Mutating a nanobody against a DnaB-like N-terminal domain

The target was a DNA helicase DnaB-like N-terminal domain-containing protein from an Acidobacteriota bacterium.

Target sequence: MDEAERHLSTAEMERSLLAALCASALDPQTHAEILERLAVHTYANPDHKVIFGALLKMPRASAQHIRETLSARLTLLGFPDIDVEPIFELAPPSPERIRTLLHQLSR

Starting nanobody, numbered sequentially along its chain: EVQLAESGGGLVEPGGSLRLSCAASGRIDDIAGMGWGRQAPGKQRELVATIFVNGIIVYVDSVKGRFTISRDNAKNTVYLQMNSLKPEDTAVYYCNALQFSDFGPFERSWGQGTQVTVSS

Folding the sequences together gives this model.
């Protein structure tokens, strides 16, 4: 059991959903549900909001392509200081975990 | 600042159809998605349909299979085709746009709304 994820903060939940968007195996409906939830979400970590914006402009792409291009896109948006490594260090959540996170963020 | 102009609401019998339109003008360069929300009397506004700039479309469950969102990029206009309308669909329908800027904050802007009434 992953005890560290049992009581996630809002920022940790944001990071986990962003990691899911960066994964290559996300089915289209789950992808759309994450986008809609994060688009209306009030962000605890403002860097996560900017990362989300950059991801919204990307077509669905491989995890490798996202990893290679995300920092450059953030720099073009005016945020060269944002560190994306915490997103890519996190194992992407399972589909069932994603559904739980979406429910928790909706309250 | 983005301006959103809705049209196409009206009165229709159950089982009928309506098509809503929403044209975006003004500051449109940073639109990341457009869509529709609705607010029925005595209820909170809910999102109904969104089309993101990457082509992904989301619907609320109650309208899946009946409503279709589409976008004309050349006109910066989004459409909501509403088929098989039910009395439960009666609401003010609001166009919305999700925007971001180079400095990162997202905002969702709303239009003034168009009334849709489904009654026998």
């Amino acid at each position: 059991m992953d005890e560290a994820e049992r009581h996630l903060s809002t920022a940790e939940m944001e990071r986990s959903l962003l990691a899911a968007l960066c994964a290559s195996a996300l089915d289209p409906q789950t992808h759309a549900e994450i986008l809609e939830r994060l688009a209306v979400h009030t962000y605890a970590n403002p860097d996560h909001k900017v990362i989300f914006g950059a991801l919204l402009k990307m077509p669905r792409a491989s995890a490798q392509h996202i990893r290679e291009t995300l920092s450059a896109r953030l720099t073009l948006l005016g945020f060269p200081d944002i560190d994306v490594e915490p997103i890519f260090e996190l194992a992407p959540p399972s589909p069932e975990r994603i559904r739980t996170l979406l429910h928790q963020l909706s309250r | 600042e983005v301006q959103l102009a809705e049209s196409g609401g009206g009165l229709v019998e159950p089982g009928g159809s309506l098509r809503l339109s929403c044209a975006a003008s003004g500051r449109i360069d940073d639109i990341a998605g457009m869509g529709w929300g609705r607010q029925a009397p005595g209820k909170q506004r809910e999102l109904v349909a969104t089309i993101f700039v990457n082509g992904i479309i989301v619907y609320v469950d109650s309208v899946k299979g009946r409503f279709t969102i589409s976008r004309d990029n050349a006109k910066n206009t989004v459409y909501l085709q509403m088929n098989s309308l039910k009395p439960e669909d009666t609401a003010v329908y609001y166009c919305n746009a999700l925007q971001f800027s180079d400095f990162g904050p997202f905002e969702r802007s709303w239009g003034q709304g168009t009334q849709v009434t489904v009654s026998s």

All structures and binding effects described here were computed, and however plausible they seem, none was measured.

The first trial made F52N in the binder's CDR2, and predicted affinity fell. The phenylalanine had rested against target L35, E36 and L56, whereas the asparagine variant could not be placed reliably on the target. A small polar amide is probably a poor substitute for a ring beside those leucines. The starting design remained the parent.

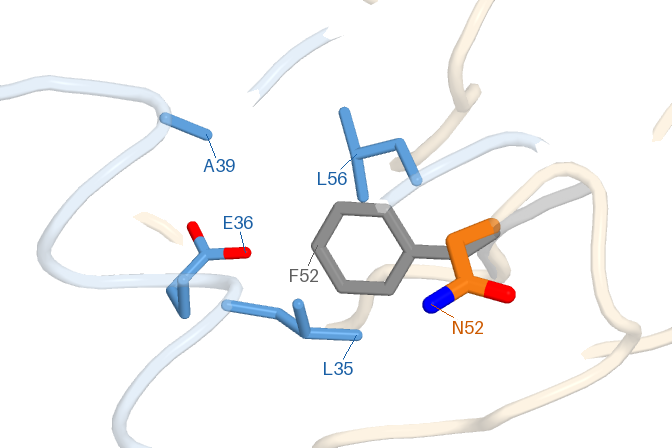
F52N overlaid on the parent's pose near target L35, E36, A39 and L56, with the old side chain gray, the new one orange and target residues blue. The close-ups each come from a single predicted structure, whose polar contacts are dashed; a bond that most other predictions lack is treated as absent in the text.

F106P, in CDR3, was expected to enhance affinity. The phenylalanine had lain against the target's F52 and L56, while the proline met A39 and V40. Binder F100 picked up target A39 and F52, although binder F52 lost L56. Proline's compact ring restricts the backbone, and it may have shaped the loop so that F100 could settle in. This variant became the parent.

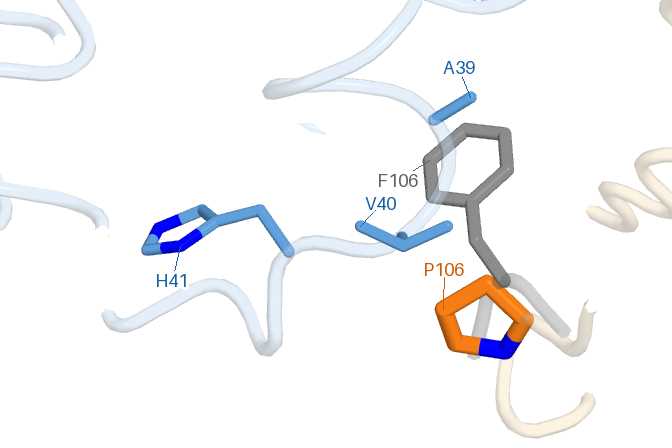
F106P by target A39, V40 and H41, with the old binder overlaid on the new pose.

With R108H, also in CDR3, predicted affinity dropped. The arginine had formed a salt bridge with target E36, and the variant yielded no trustworthy pose. Histidine is shorter and mostly uncharged at neutral pH, so it presumably could not replace that pairing.

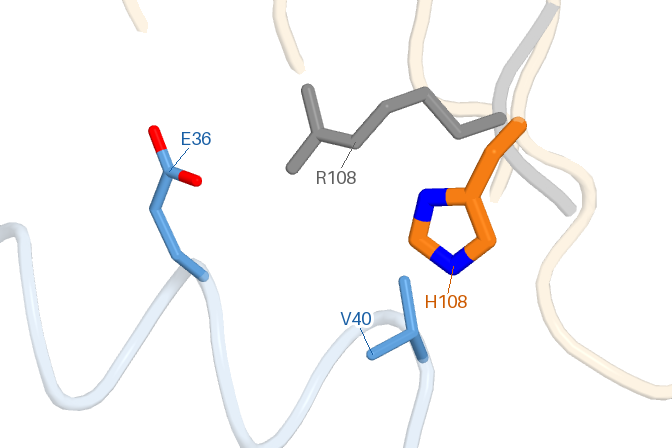
R108H overlaid on the parent's pose, beside target E36 and V40.

Predicted affinity rose with V58S in CDR2. Valine had packed against target Q29 and A32, and serine only grazed them, so the contacts did not readily explain the gain. A polar side chain may simply be more comfortable next to the glutamine. The mutation was carried forward.

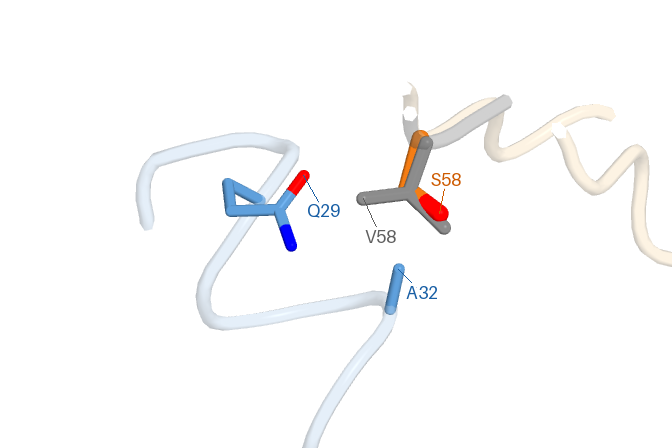
V58S beside target Q29 and A32.

The next trial, D102L in CDR3, was expected to enhance affinity. Aspartate had hardly reached target K49 and F79. Leucine packed against V50 and F79, and its backbone hydrogen-bonded to K49. Binder F100 also gained target L56, while P106 let go of A39. A hydrophobic side chain evidently suited this patch better than a charge, despite the nearby lysine. The parent now carried V58S/D102L/F106P.

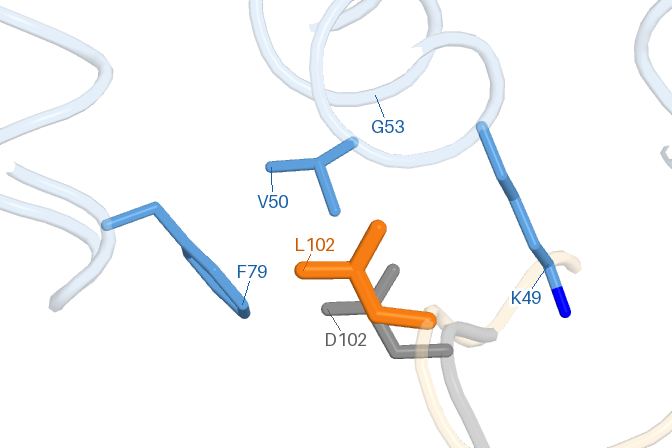
D102L among target K49, V50, G53 and F79.

N54D, in CDR2, lowered predicted affinity. The asparagine had sat loosely near target H31, L35, L55, L56 and the M58 to R60 loop. Aspartate made a backbone-to-backbone hydrogen bond with R60, but binder L98 lost target V40. The new bond did not involve the carboxylate, which may have been costly to hold near so many nonpolar residues. The parent kept N54.

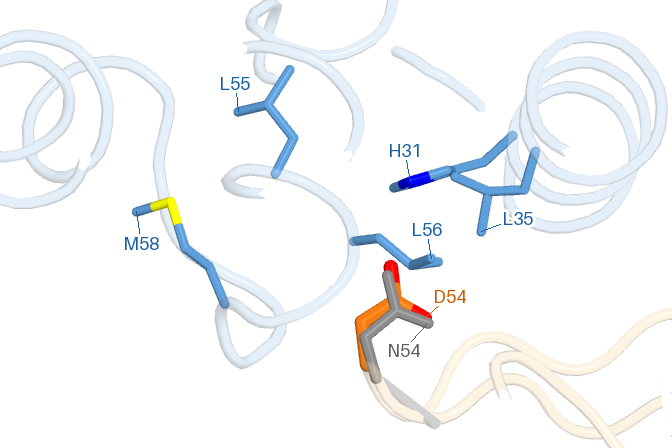
N54D near target H31, L35, L55, L56 and M58.

Next door, V53I left predicted affinity about the same. Both side chains leaned on target L56, and the extra carbon found no new partner, so valine stayed.

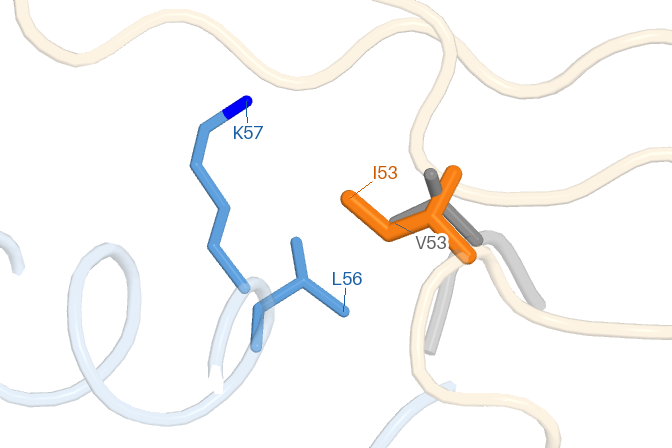
V53I beside target L56 and K57.

P106W was expected to reduce affinity sharply. The proline had touched target V40, while tryptophan spread over A39, F52 and L56. Binder F52 regained L56, but L98 lost target V40, and F100 lost A39 and K49. The large ring seemed to compete with F100 for the same surface, besides giving up proline's hold on the backbone. It was not kept.

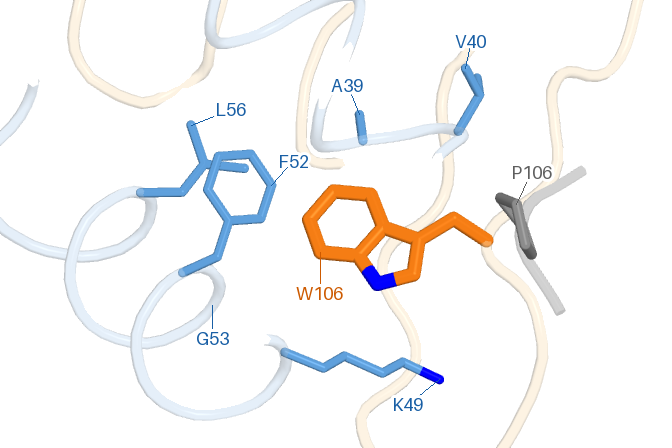
P106W with target A39, V40, K49, F52, G53 and L56.

Predicted affinity fell with the binder mutation F52L. Leucine kept the ring's contacts with target A32 and L35 but not with E36. Binder I56 lost L35 and L98 lost V40, and neither a hydrogen bond from binder T50 to E36 nor packing of S58 on Q29 made up the difference. Together with F52N, this suggested that the site needed the breadth of the ring as well as its hydrophobicity.

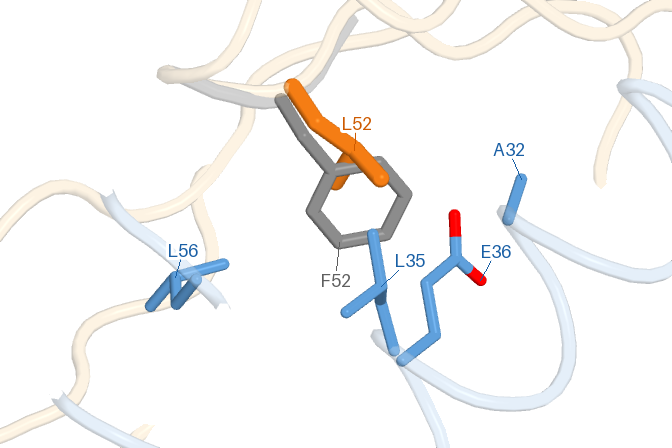
F52L against target A32, L35, E36 and L56.

G104D, in CDR3, made little difference to predicted affinity. Glycine and aspartate both hydrogen-bonded to target K49 through the backbone, which needs no particular side chain. The parent was unchanged.

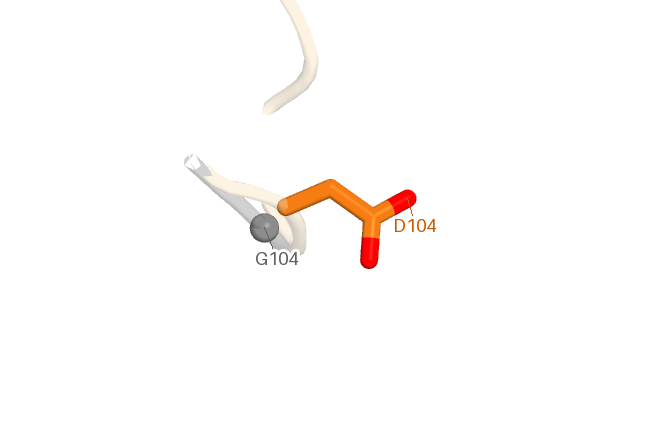
G104D, with no target residue close enough to be drawn.

P106I brought a large fall in predicted affinity. Isoleucine kept proline's contact with target V40 and added A39, yet binder L98 again lost V40. Phenylalanine, tryptophan and isoleucine had now all fared worse than proline, which pointed to its compact shape or backbone restraint as more valuable than extra packing.

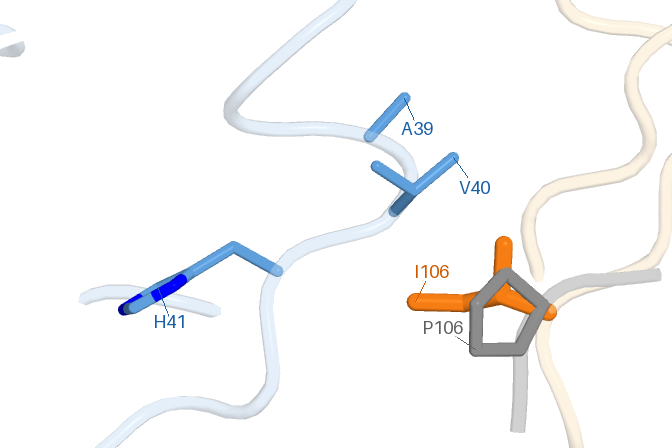
P106I near target A39, V40 and H41.

With F103W in CDR3, predicted affinity held roughly steady. Either aromatic ring lay against target F79, and the larger one reached nothing new. Phenylalanine was retained.

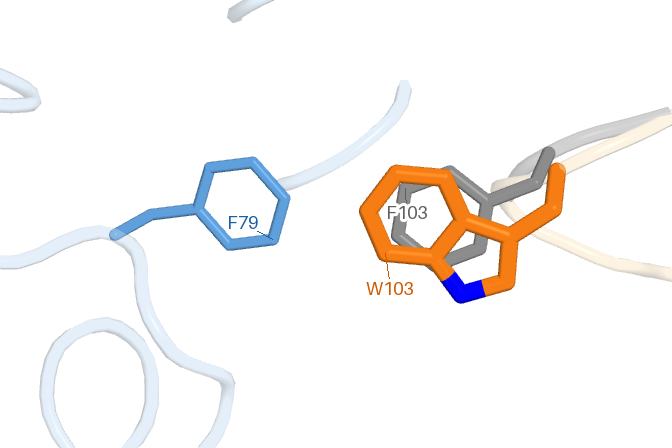
F103W beside target F79.

V53Q was likewise expected to leave affinity largely unchanged. Glutamine gave up valine's packing on target L56 and only brushed L56 and K57, while binder N54 gained a backbone-to-backbone hydrogen bond with L56. The changes may have offset each other, and the parent kept its valine.

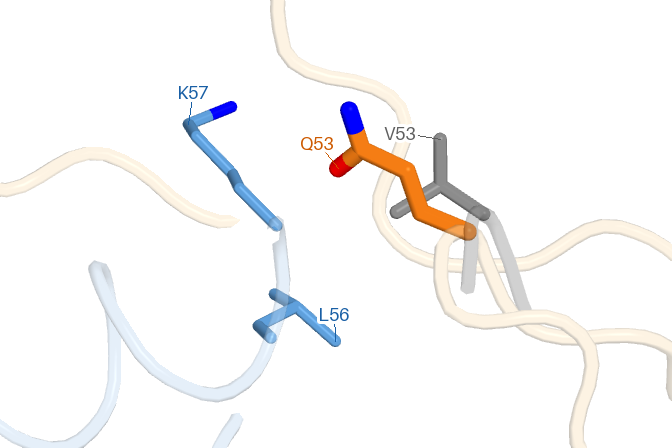
V53Q near target L56 and K57.

N54L was expected to reduce affinity. Where asparagine had made only light contact, leucine pressed against target K57, M58 and P59, and binder V53 came away from L56. Packing toward the target loop apparently came at the expense of the neighbouring fit.

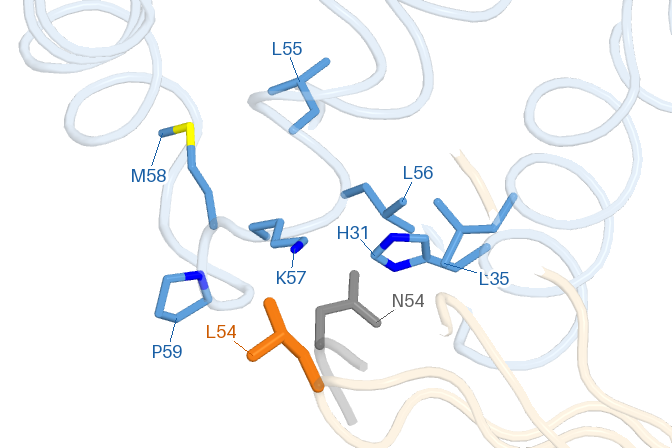
N54L among target H31, L35, L55, L56, K57, M58 and P59.

For N54Y, predicted affinity fell steeply. Tyrosine also packed against target K57, M58 and P59, and it hydrogen-bonded to the backbone of K57. These added contacts did not account for the loss. Since aspartate, leucine and tyrosine all fell short, the site may prefer a small, neutral, polar residue, and asparagine stayed.

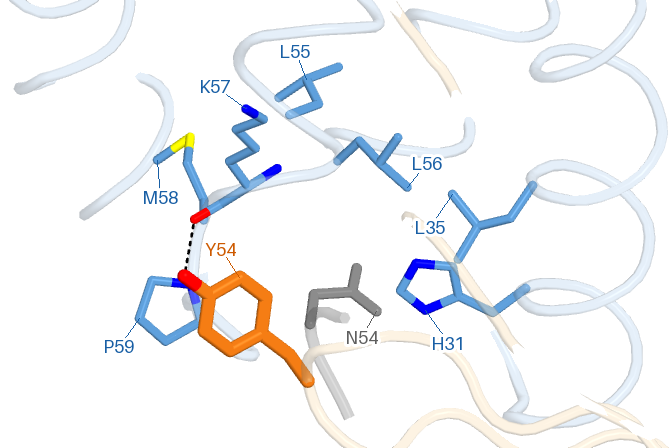
N54Y among target H31, L35, L55, L56, K57, M58 and P59.

S58K had no clear effect on predicted affinity. In the current parent, serine hydrogen-bonded to target Q29, whereas lysine lay along A32 and formed a salt bridge with E36. This looked like an even trade of polar interactions, and serine was kept.

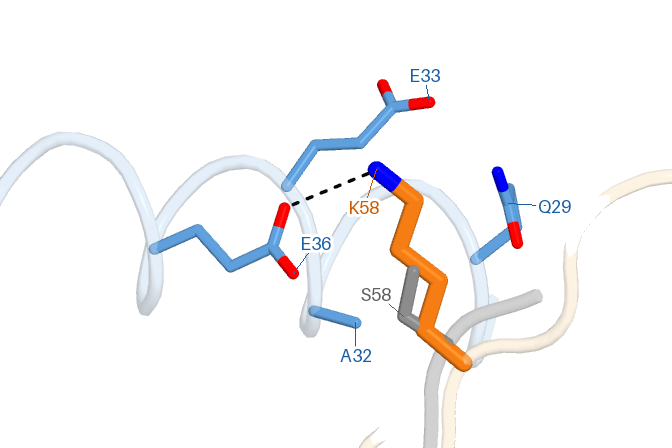
S58K with target Q29, A32, E33 and E36.

F100G, in CDR3, was expected to reduce affinity greatly. The ring had nestled among target A39, K49, F52, G53 and L56, and glycine kept no lasting contact. Binder L102 also lost its backbone hydrogen bond to K49, while T50 gained a hydrogen bond to E36. Removing the ring probably both emptied a hydrophobic site and loosened the loop, and the mutation was dropped.

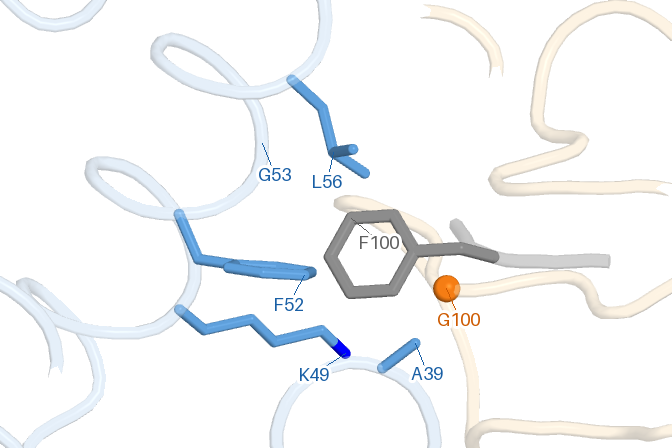
F100G amid target A39, K49, F52, G53 and L56.

Y59S, in CDR2, left predicted affinity essentially where it was. Tyrosine and serine each just skimmed target Q29, so there was little to gain or lose, and the parent stood.

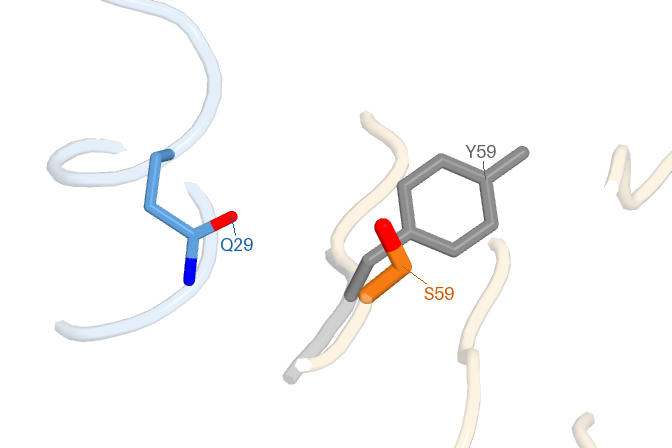
Y59S near target Q29.

The best design overall was V58S/D102L/F106P, with a confidently modelled interface and a predicted affinity far above that of the starting nanobody.

Final sequence: EVQLAESGGGLVEPGGSLRLSCAASGRIDDIAGMGWGRQAPGKQRELVATIFVNGIISYVDSVKGRFTISRDNAKNTVYLQMNSLKPEDTAVYYCNALQFSLFGPPERSWGQGTQVTVSS

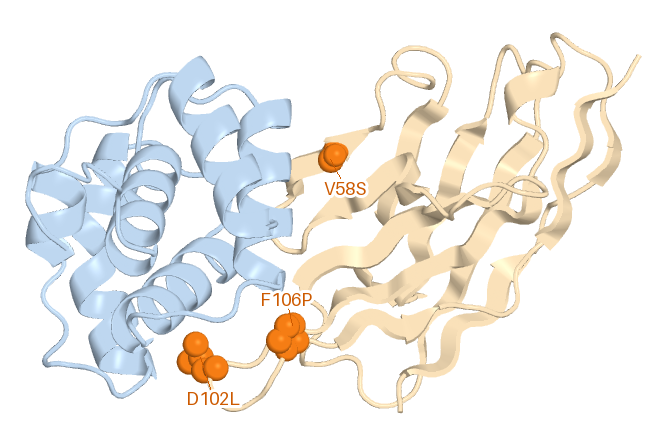
The final complex, with the target pale blue, the binder pale orange and the side chains that differ from the start shown as orange spheres.

For this target, the predictions favor a binder that covers the hydrophobic faces of its helices. In CDR3, that meant the ring of F100 against target A39, F52, G53 and L56, a hydrophobic L102 on V50 and F79, and either phenylalanine or tryptophan at 103, also on F79. Proline was preferred at binder position 106, where it shared target V40 with L98. The backbones of binder S101, L102 and G104 held target K49, and R108 supplied a long, positive side chain for E36.

In CDR2, the predictions favor phenylalanine at 52 against target A32, L35 and E36, alongside binder I56 on H31, A32 and L35. They prefer asparagine at 54 and a polar residue at 58, where serine and lysine did about equally well. Binder positions 53, 59 and 104 tolerated the substitutions tried. The changes to avoid are removing the rings at 52 or 100, giving up the arginine at 108, and putting charge or bulk at 54 or larger hydrophobic residues at 106, even where these appear to add contacts.